# Stepwise swaps in a nanobody against a *Polyangium* carboxypeptidase-like regulatory domain-containing protein

Target sequence: MGKIRAAMVSLALVSIAPRAEAQDASLAGYVREAPSLRAVPAMTVRLLAPPGARQPEMLTLTNVQGQFRFSSLSPGSYMLEVLQGTHVVSREIVEVSGEATKDVIVRRVP

Starting nanobody (both chains numbered sequentially): QVQLVESGGGLVQAGGSLRLSCAASGSLGSSYIRGWYRQAPGKQRELVAAITSDGIIAYADSVKGRFTLSRDNAKNTVYLQMNSLKPEDTAVYYCNVLRGGHYWGQGTQVTVSS

Predicted starting complex, target first:
């Protein structure tokens, strides 16, 4: 039972490979504002499992194209929230299985 | 329970620079957003800059290119480097953590004189 770590120097190894399995679902999309439908950067996007589930909340930000992405999700129903600063400006149920997509249209809060 | 301590505000002439710091105590967990908001007199609080737990950073349009958000995980601290300051940047700056709900620092005044 020698510790032959020599193979580890060959980085090509391994478990670094994306282990996207049953918990490798993803959700991506764009946030646009009504009525112009322009991309909205720097919005907070929050993803929550339904009440009673034990999956923690996940948080991200939209990029300059208004795009957001969550990876490594378990399949299931989620609540997708978009926040302008501290205000929730959209809240929707989204089903996630495999590579799901969801575009969100928000109305600005003054 | 998270406690946030801000520092680095003050008075500066237009065109000058300031660096704000926000040290967090307590556990932040694996999913959070940290950042800075500001509130000028008579205005609503607005996001200035934010960073996610996995390192995605976003800025308000009004500060992009002038402000830089950075993080030192060993010190559990975020920094806001504010360059090319303008009088309209005058506000109370609040550091913030979003994790379940929002946690706020006490606020630090930034005043930019012309």
């Amino acid at each position: 039972m020698g510790k032959i770590r020599a193979a580890m120097v060959s980085l090509a190894l391994v478990s670094i490979a994306p282990r996207a399995e049953a918990q490798d679902a993803s959700l991506a999309g764009y946030v646009r504002e009504a009525p112009s439908l322009r991309a909205v950067p720097a919005m907070t996007v929050r993803l929550l499992a339904p009440p009673g589930a034990r999956q923690p909340e996940m948080l991200t930000l939209t990029n300059v194209q208004g795009q957001f992405r969550f990876s490594s999700l378990s399949p299931g129903s989620y609540m997708l929230e978009v926040l302008q600063g501290t205000h929730v400006v959209s809240r929707e149920i989204v089903e996630v299985s495999g590579e799901a997509t969801k575009d969100v249209i928000v109305r600005r809060v003054p | 329970q998270v406690q946030l301590v801000e520092s680095g505000g003050g008075l500066v002439q237009a065109g000058g620079s300031l660096r704000l710091s926000c040290a967090a105590s307590g556990s932040l967990g694996s999913s959070y957003i940290r950042g800075w908001y500001r509130q000028a007199p008579g205005k609503q609080r607005e996001l200035v800059a934010a960073i996610t737990s996995d390192g995605i950073i976003a800025y308000a349009d009004s500060v992009k290119g002038r402000f830089t958000l950075s993080r030192d995980n060993a010190k559990n601290t975020v920094y806001l480097q504010m360059n090319s300051l303008k009088p309209e940047d005058t506000a109370v700056y609040y550091c913030n953590v979003l994790r379940g709900g929002h946690y706020w620092g006490q606020g630090t005044q930034v005043t930019v004189s012309s």

Every structure and outcome described here is predicted by computation, not measured.

## Step 1: H102→Q

Nanobody H102, in CDR3, rests against target T86. With glutamine there, predicted affinity decreases, and the starting sequence remains the working design. Q102 still reaches T86, so a flat ring may suit this surface better than a flexible amide.

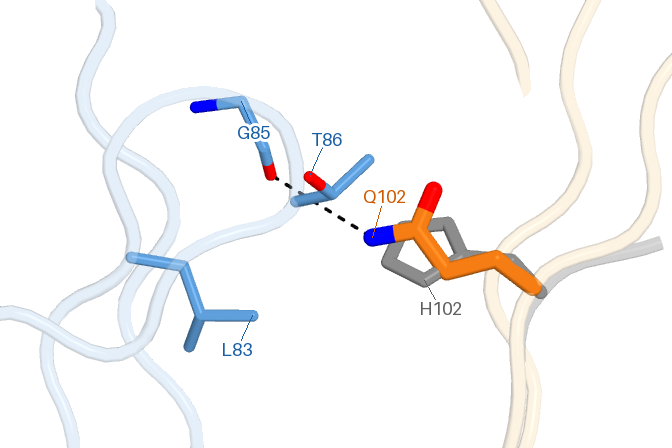
H102→Q near target L83, G85 and T86, with the old side chain gray, the new one orange and target residues blue. The close-ups each come from a single predicted structure, whose polar contacts are dashed; the discussion ignores those that don't recur across predictions.

## Step 2: I33→V + I56→M

In CDR1, I33 lies against target T44, L59 and L61, while I56 in CDR2 grazes target T60 and L61. The pair scores below the working design and is dropped. M56 settles onto L61, but V33 retains only L59, and nanobody G100 loses its backbone hydrogen bond to target R46. The shorter valine plausibly covers too little of the leucine patch, though neither swap is tested alone.

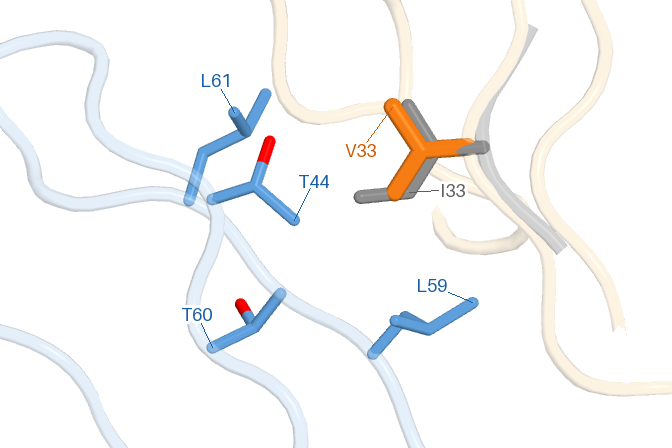
I33→V beside target T44, L59, T60 and L61.

## Step 3: Y59→S + R99→N

Nanobody Y59 (CDR2) and R99 (CDR3) only brush target A42 and E57, respectively. Predicted affinity decreases, so neither swap is kept. Both light contacts persist and N99 also skims target L59, but the nanobody's G100 no longer bonds to target R46. Removing a positive charge near the acidic E57 may contribute.

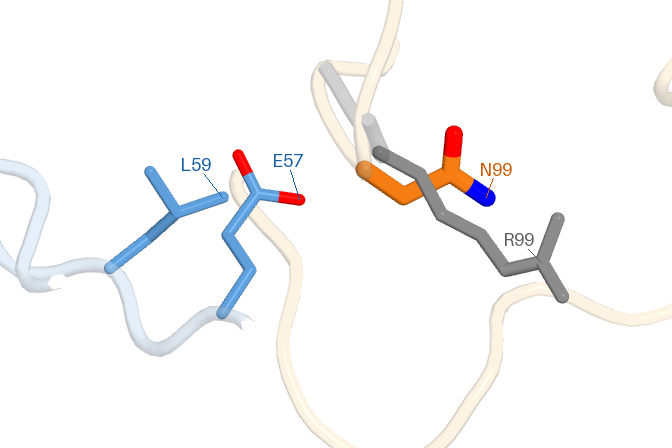
R99→N with target E57 and L59.

## Step 4: S31→V + H102→Y

S31 in CDR1 hydrogen-bonds to the target backbone at E57 and L59, and H102 contacts target T86. This variant scores far below the working design and is discarded. No reliable binding arrangement emerges. Valine lacks serine's hydrogen-bonding hydroxyl, but the loss cannot be assigned to either swap.

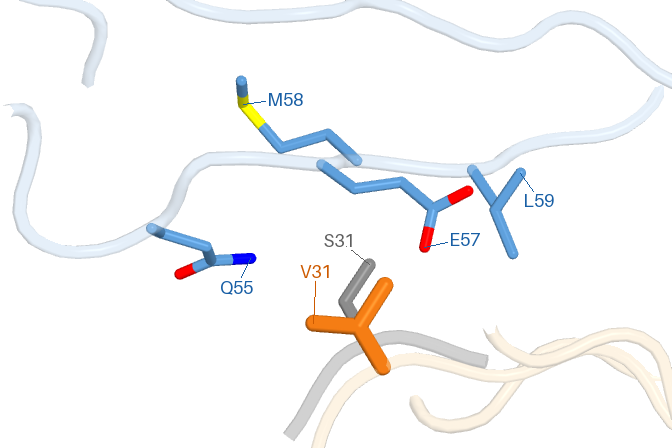
S31→V near target Q55, E57, M58 and L59.

## Step 5: A58→Y + G100→R

A58 in CDR2 sits against target A42 and L61, and the backbone of G100 in CDR3 hydrogen-bonds to target R46 and E57. Predicted affinity decreases sharply, leaving the working design unchanged. The nanobody's placement becomes uncertain. One possibility is that tyrosine is too large for the space alanine occupies.

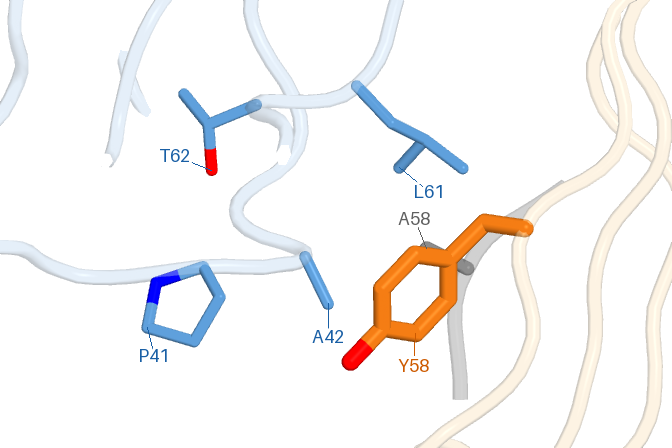
A58→Y among target P41, A42, L61 and T62.

## Step 6: S31→P + Y59→W

These swaps replace nanobody S31, which bonds to the backbone of target E57 and L59, and nanobody Y59, which grazes target A42. The result scores below the working design and is set aside. P31 only skims target E57, M58 and L59, and W59 gains nothing on A42. Proline cannot donate a hydrogen bond, and here little seems to compensate.

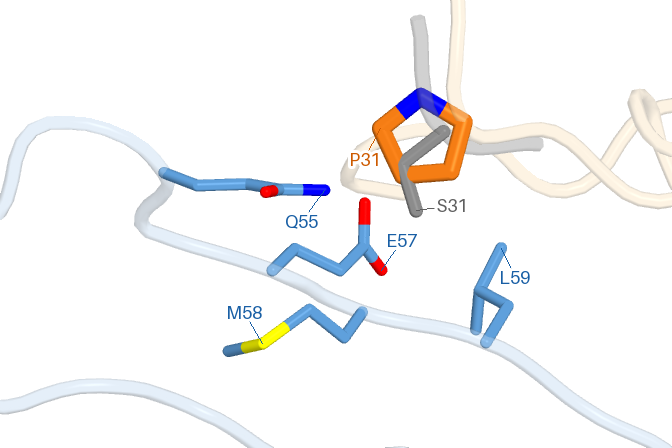
S31→P alongside target Q55, E57, M58 and L59.

## Step 7: I56→L + G100→D

Nanobody I56 lightly touches target T60 and L61, while G100 bonds through its backbone to target R46 and E57. A large decrease in predicted affinity follows, and the pair is rejected. The modelled complex is too uncertain to supply contacts. Aspartate could be repelled by E57, although the leucine may also matter.

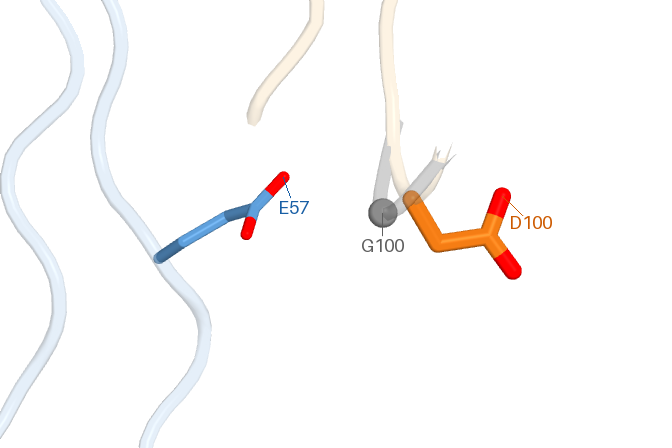
G100→D next to target E57.

## Step 8: T52→S

T52 in CDR2 lies against target T60 and L61. Predicted affinity increases, and this variant becomes the working design.

S52 keeps both contacts while other nanobody residues gain new ones: D54 hydrogen-bonds to target T60, I33 reaches T60, and I56 presses onto L61. Two hydrogen bonds disappear, from nanobody S31 to target E57 and from nanobody G100 to target R46. Removing threonine's methyl group probably lets CDR2 sit closer to the target strand, outweighing those losses.

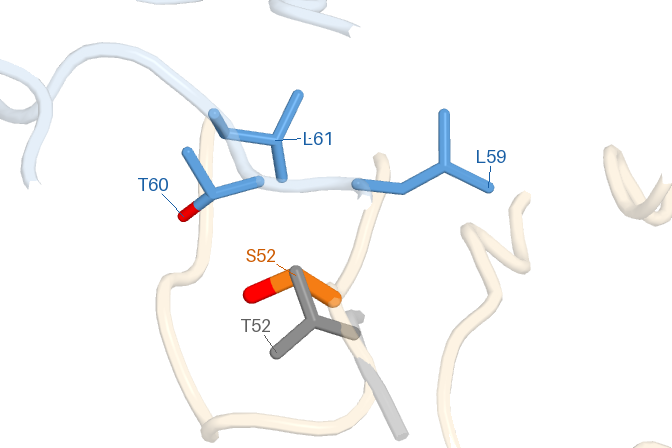
T52→S against target L59, T60 and L61.

## Step 9: D54→R + A58→G + Y59→D

Within CDR2, D54 hydrogen-bonds to target T60, A58 contacts target A42 and L61, and Y59 brushes A42. The triple swap scores far below the working design and is not retained. No dependable docking is found. Losing both the aspartate's hydrogen bond and the alanine's methyl group could undermine this loop's fit, but the effects are not separable.

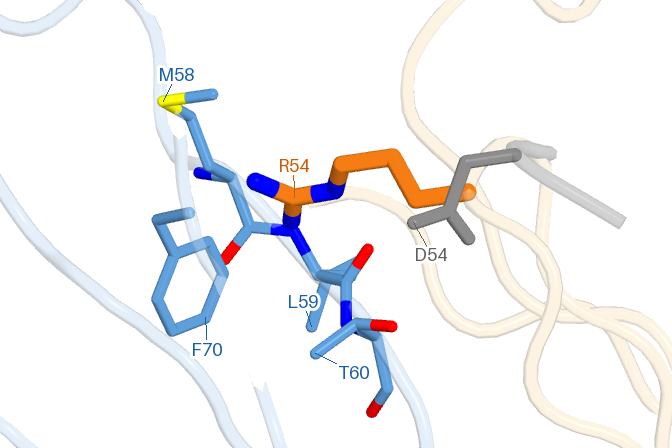
D54→R, with the variant overlaid on the earlier design's pose, near target M58, L59, T60 and F70.

## Step 10: S30→K + S31→R + S52→T

Nanobody S30 has no lasting target contact, S31 bonds to the backbone of target L59, and S52 meets target T60 and L61. Predicted affinity decreases steeply, and all three serines stay. The variant finds no well-defined position on the target. Restoring threonine reverses a favorable swap, and two long, positively charged side chains in CDR1 may add to the cost.

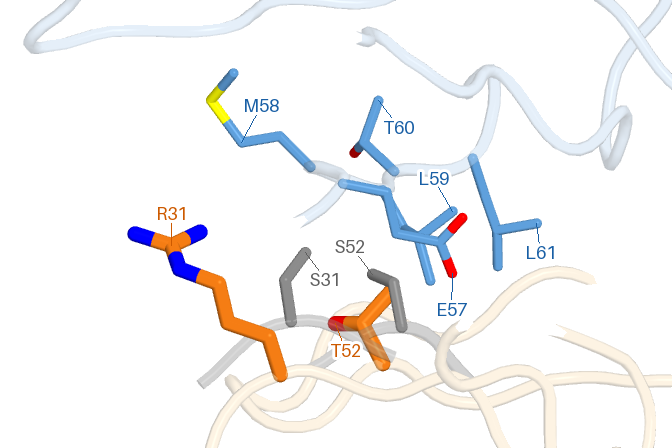
S31→R and S52→T along target E57, M58, L59, T60 and L61.

## Step 11: Y32→P

Y32 in CDR1 makes only glancing contact with target L59. Proline scores far below the working design, so tyrosine is retained.

P32 still grazes L59. However, nanobody S31 trades its hydrogen bond to the L59 backbone for contact with target M58, and framework Y37 loses target T86. Proline's restricted backbone likely distorts CDR1, which suggests that a residue with little direct contact can still position its neighbors.

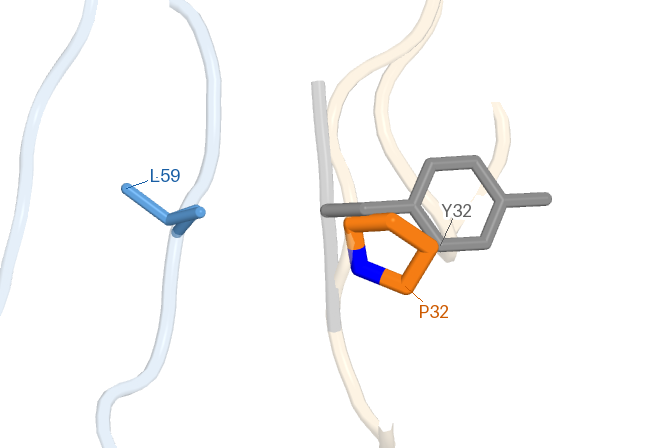
Y32→P beside target L59.

## Step 12: Y32→R + I33→L + R99→L

Nanobody Y32 skims target L59, I33 lies across target L59, T60 and L61, and R99 brushes target E57 and L59. Predicted affinity decreases greatly, and the swaps are abandoned. With no trustworthy model of the complex, the cause is unclear. Leucine branches differently from isoleucine and may fit the central patch less well.

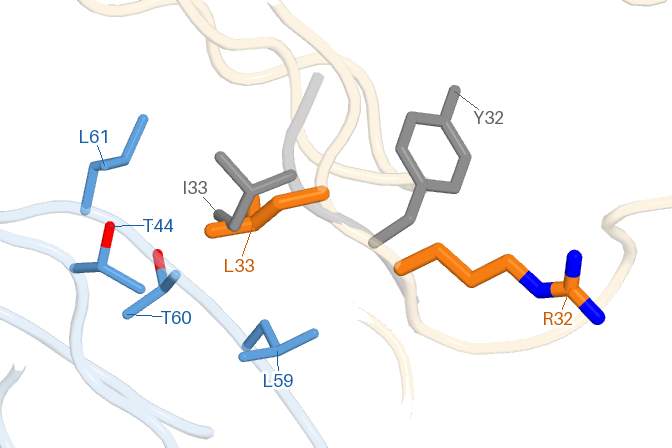
I33→L and Y32→R near target T44, L59, T60 and L61.

## Step 13: S31→L + D54→W

Both original nanobody residues form hydrogen bonds, S31 to the backbone of target L59 and D54 to target T60. The variant scores far below the working design, which carries on unaltered. Its binding geometry is unresolved. Giving up both polar contacts for bulky hydrophobic side chains is a plausible cause.

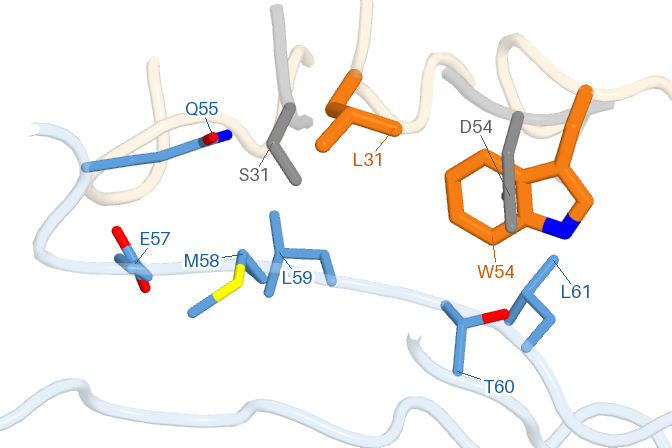
D54→W and S31→L with target Q55, E57, M58, L59, T60 and L61.

## Step 14: S31→H + I56→V + H102→F

Nanobody S31 bonds to the backbone of target L59, I56 contacts target L61 and N63, and H102 rests on target T86. Together the swaps score above the working design, and all three join S52 in its successor.

H31 forgoes the hydrogen bond and lies against target Q55 and M58. V56 preserves both of isoleucine's contacts, and F102 spans target L83 as well as T86. Phenylalanine's nonpolar ring should suit that leucine, while histidine may offer enough surface to offset the lost bond. No single swap can be credited.

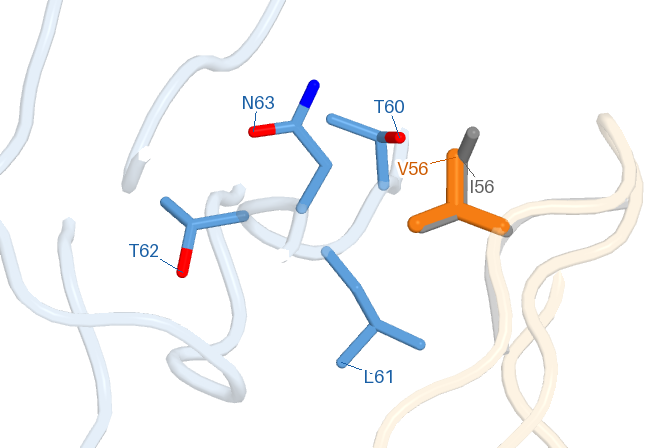
I56→V beside target T60, L61, T62 and N63.

## Step 15: R34→M + G100→R

R34 in CDR1 makes no persistent target contact, and the backbone of nanobody G100 hydrogen-bonds to target E57. Predicted affinity increases, and both swaps enter the working design.

M34 likewise lacks steady contact, while R100 keeps the backbone bond. Nanobody H31 shifts from target Q55 to P56 and E57, and nanobody A50 loosens from target L61. Arginine may complement the charge of E57, but no salt bridge appears, and the contacts do not clearly explain the gain. G100→R also featured in step 5, so that loss probably reflects A58→Y or the different surrounding sequence.

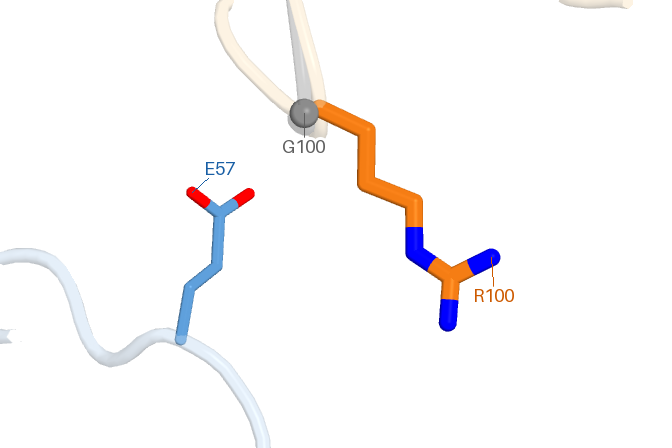
G100→R next to target E57.

## Step 16: A50→V

A50 in CDR2 now only grazes target L61. Valine scores below the working design and is not adopted. V50 does make fuller contact with L61, so the contacts alone do not explain the decrease. Its branched side chain may crowd the neighboring residues gathered around that leucine.

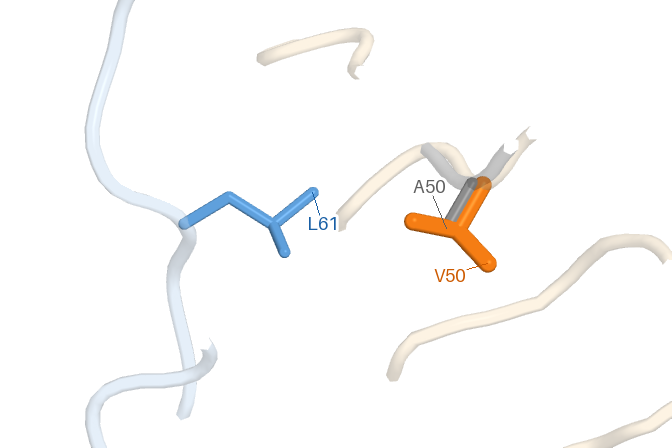
A50→V against target L61.

## The best design overall

The design from step 15 carries S31→H + R34→M + T52→S + I56→V + G100→R + H102→F. It scores far above the starting nanobody, and its interface is predicted with confidence.

Final sequence: QVQLVESGGGLVQAGGSLRLSCAASGSLGSHYIMGWYRQAPGKQRELVAAISSDGVIAYADSVKGRFTLSRDNAKNTVYLQMNSLKPEDTAVYYCNVLRRGFYWGQGTQVTVSS

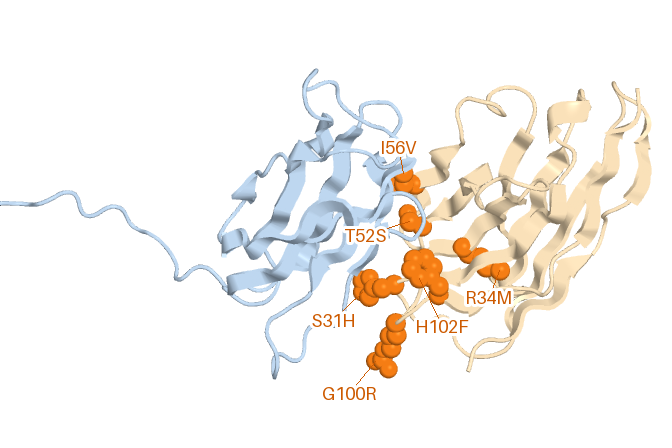
The whole final complex, with the target pale blue, the nanobody pale orange and side chains that differ from the start as orange spheres.

## What the predictions favor

The modelled interface centers on the target strand carrying L59, T60 and L61. The predictions favor covering it with aliphatic nanobody side chains: I33 across all three residues and target T44, L98 on L59, V56 on L61 and target N63, and A58 on L61 and target A42. Small size matters in CDR2, where single swaps favor serine over threonine at 52 and alanine over valine at 50. A hydrogen-bonding side chain at nanobody position 54, here aspartate, pairs with target T60.

Two flanking sites complete the interface. Target P56, E57 and M58 accommodate the ring of nanobody H31, and E57 hydrogen-bonds to the backbone of nanobody R100. Aromatic residues cover the other site, with nanobody F102 on target L83 and T86, framework Y37 on G85 and T86, and framework W104 on T86.

The clearest swaps to avoid are proline at nanobody position 32, added bulk at 50 or 52, and glutamine in place of the ring at 102. Evidence from combined swaps also cautions, less firmly, against replacing I33, D54 or A58, placing aspartate at 100, or using valine, leucine, proline or arginine at 31.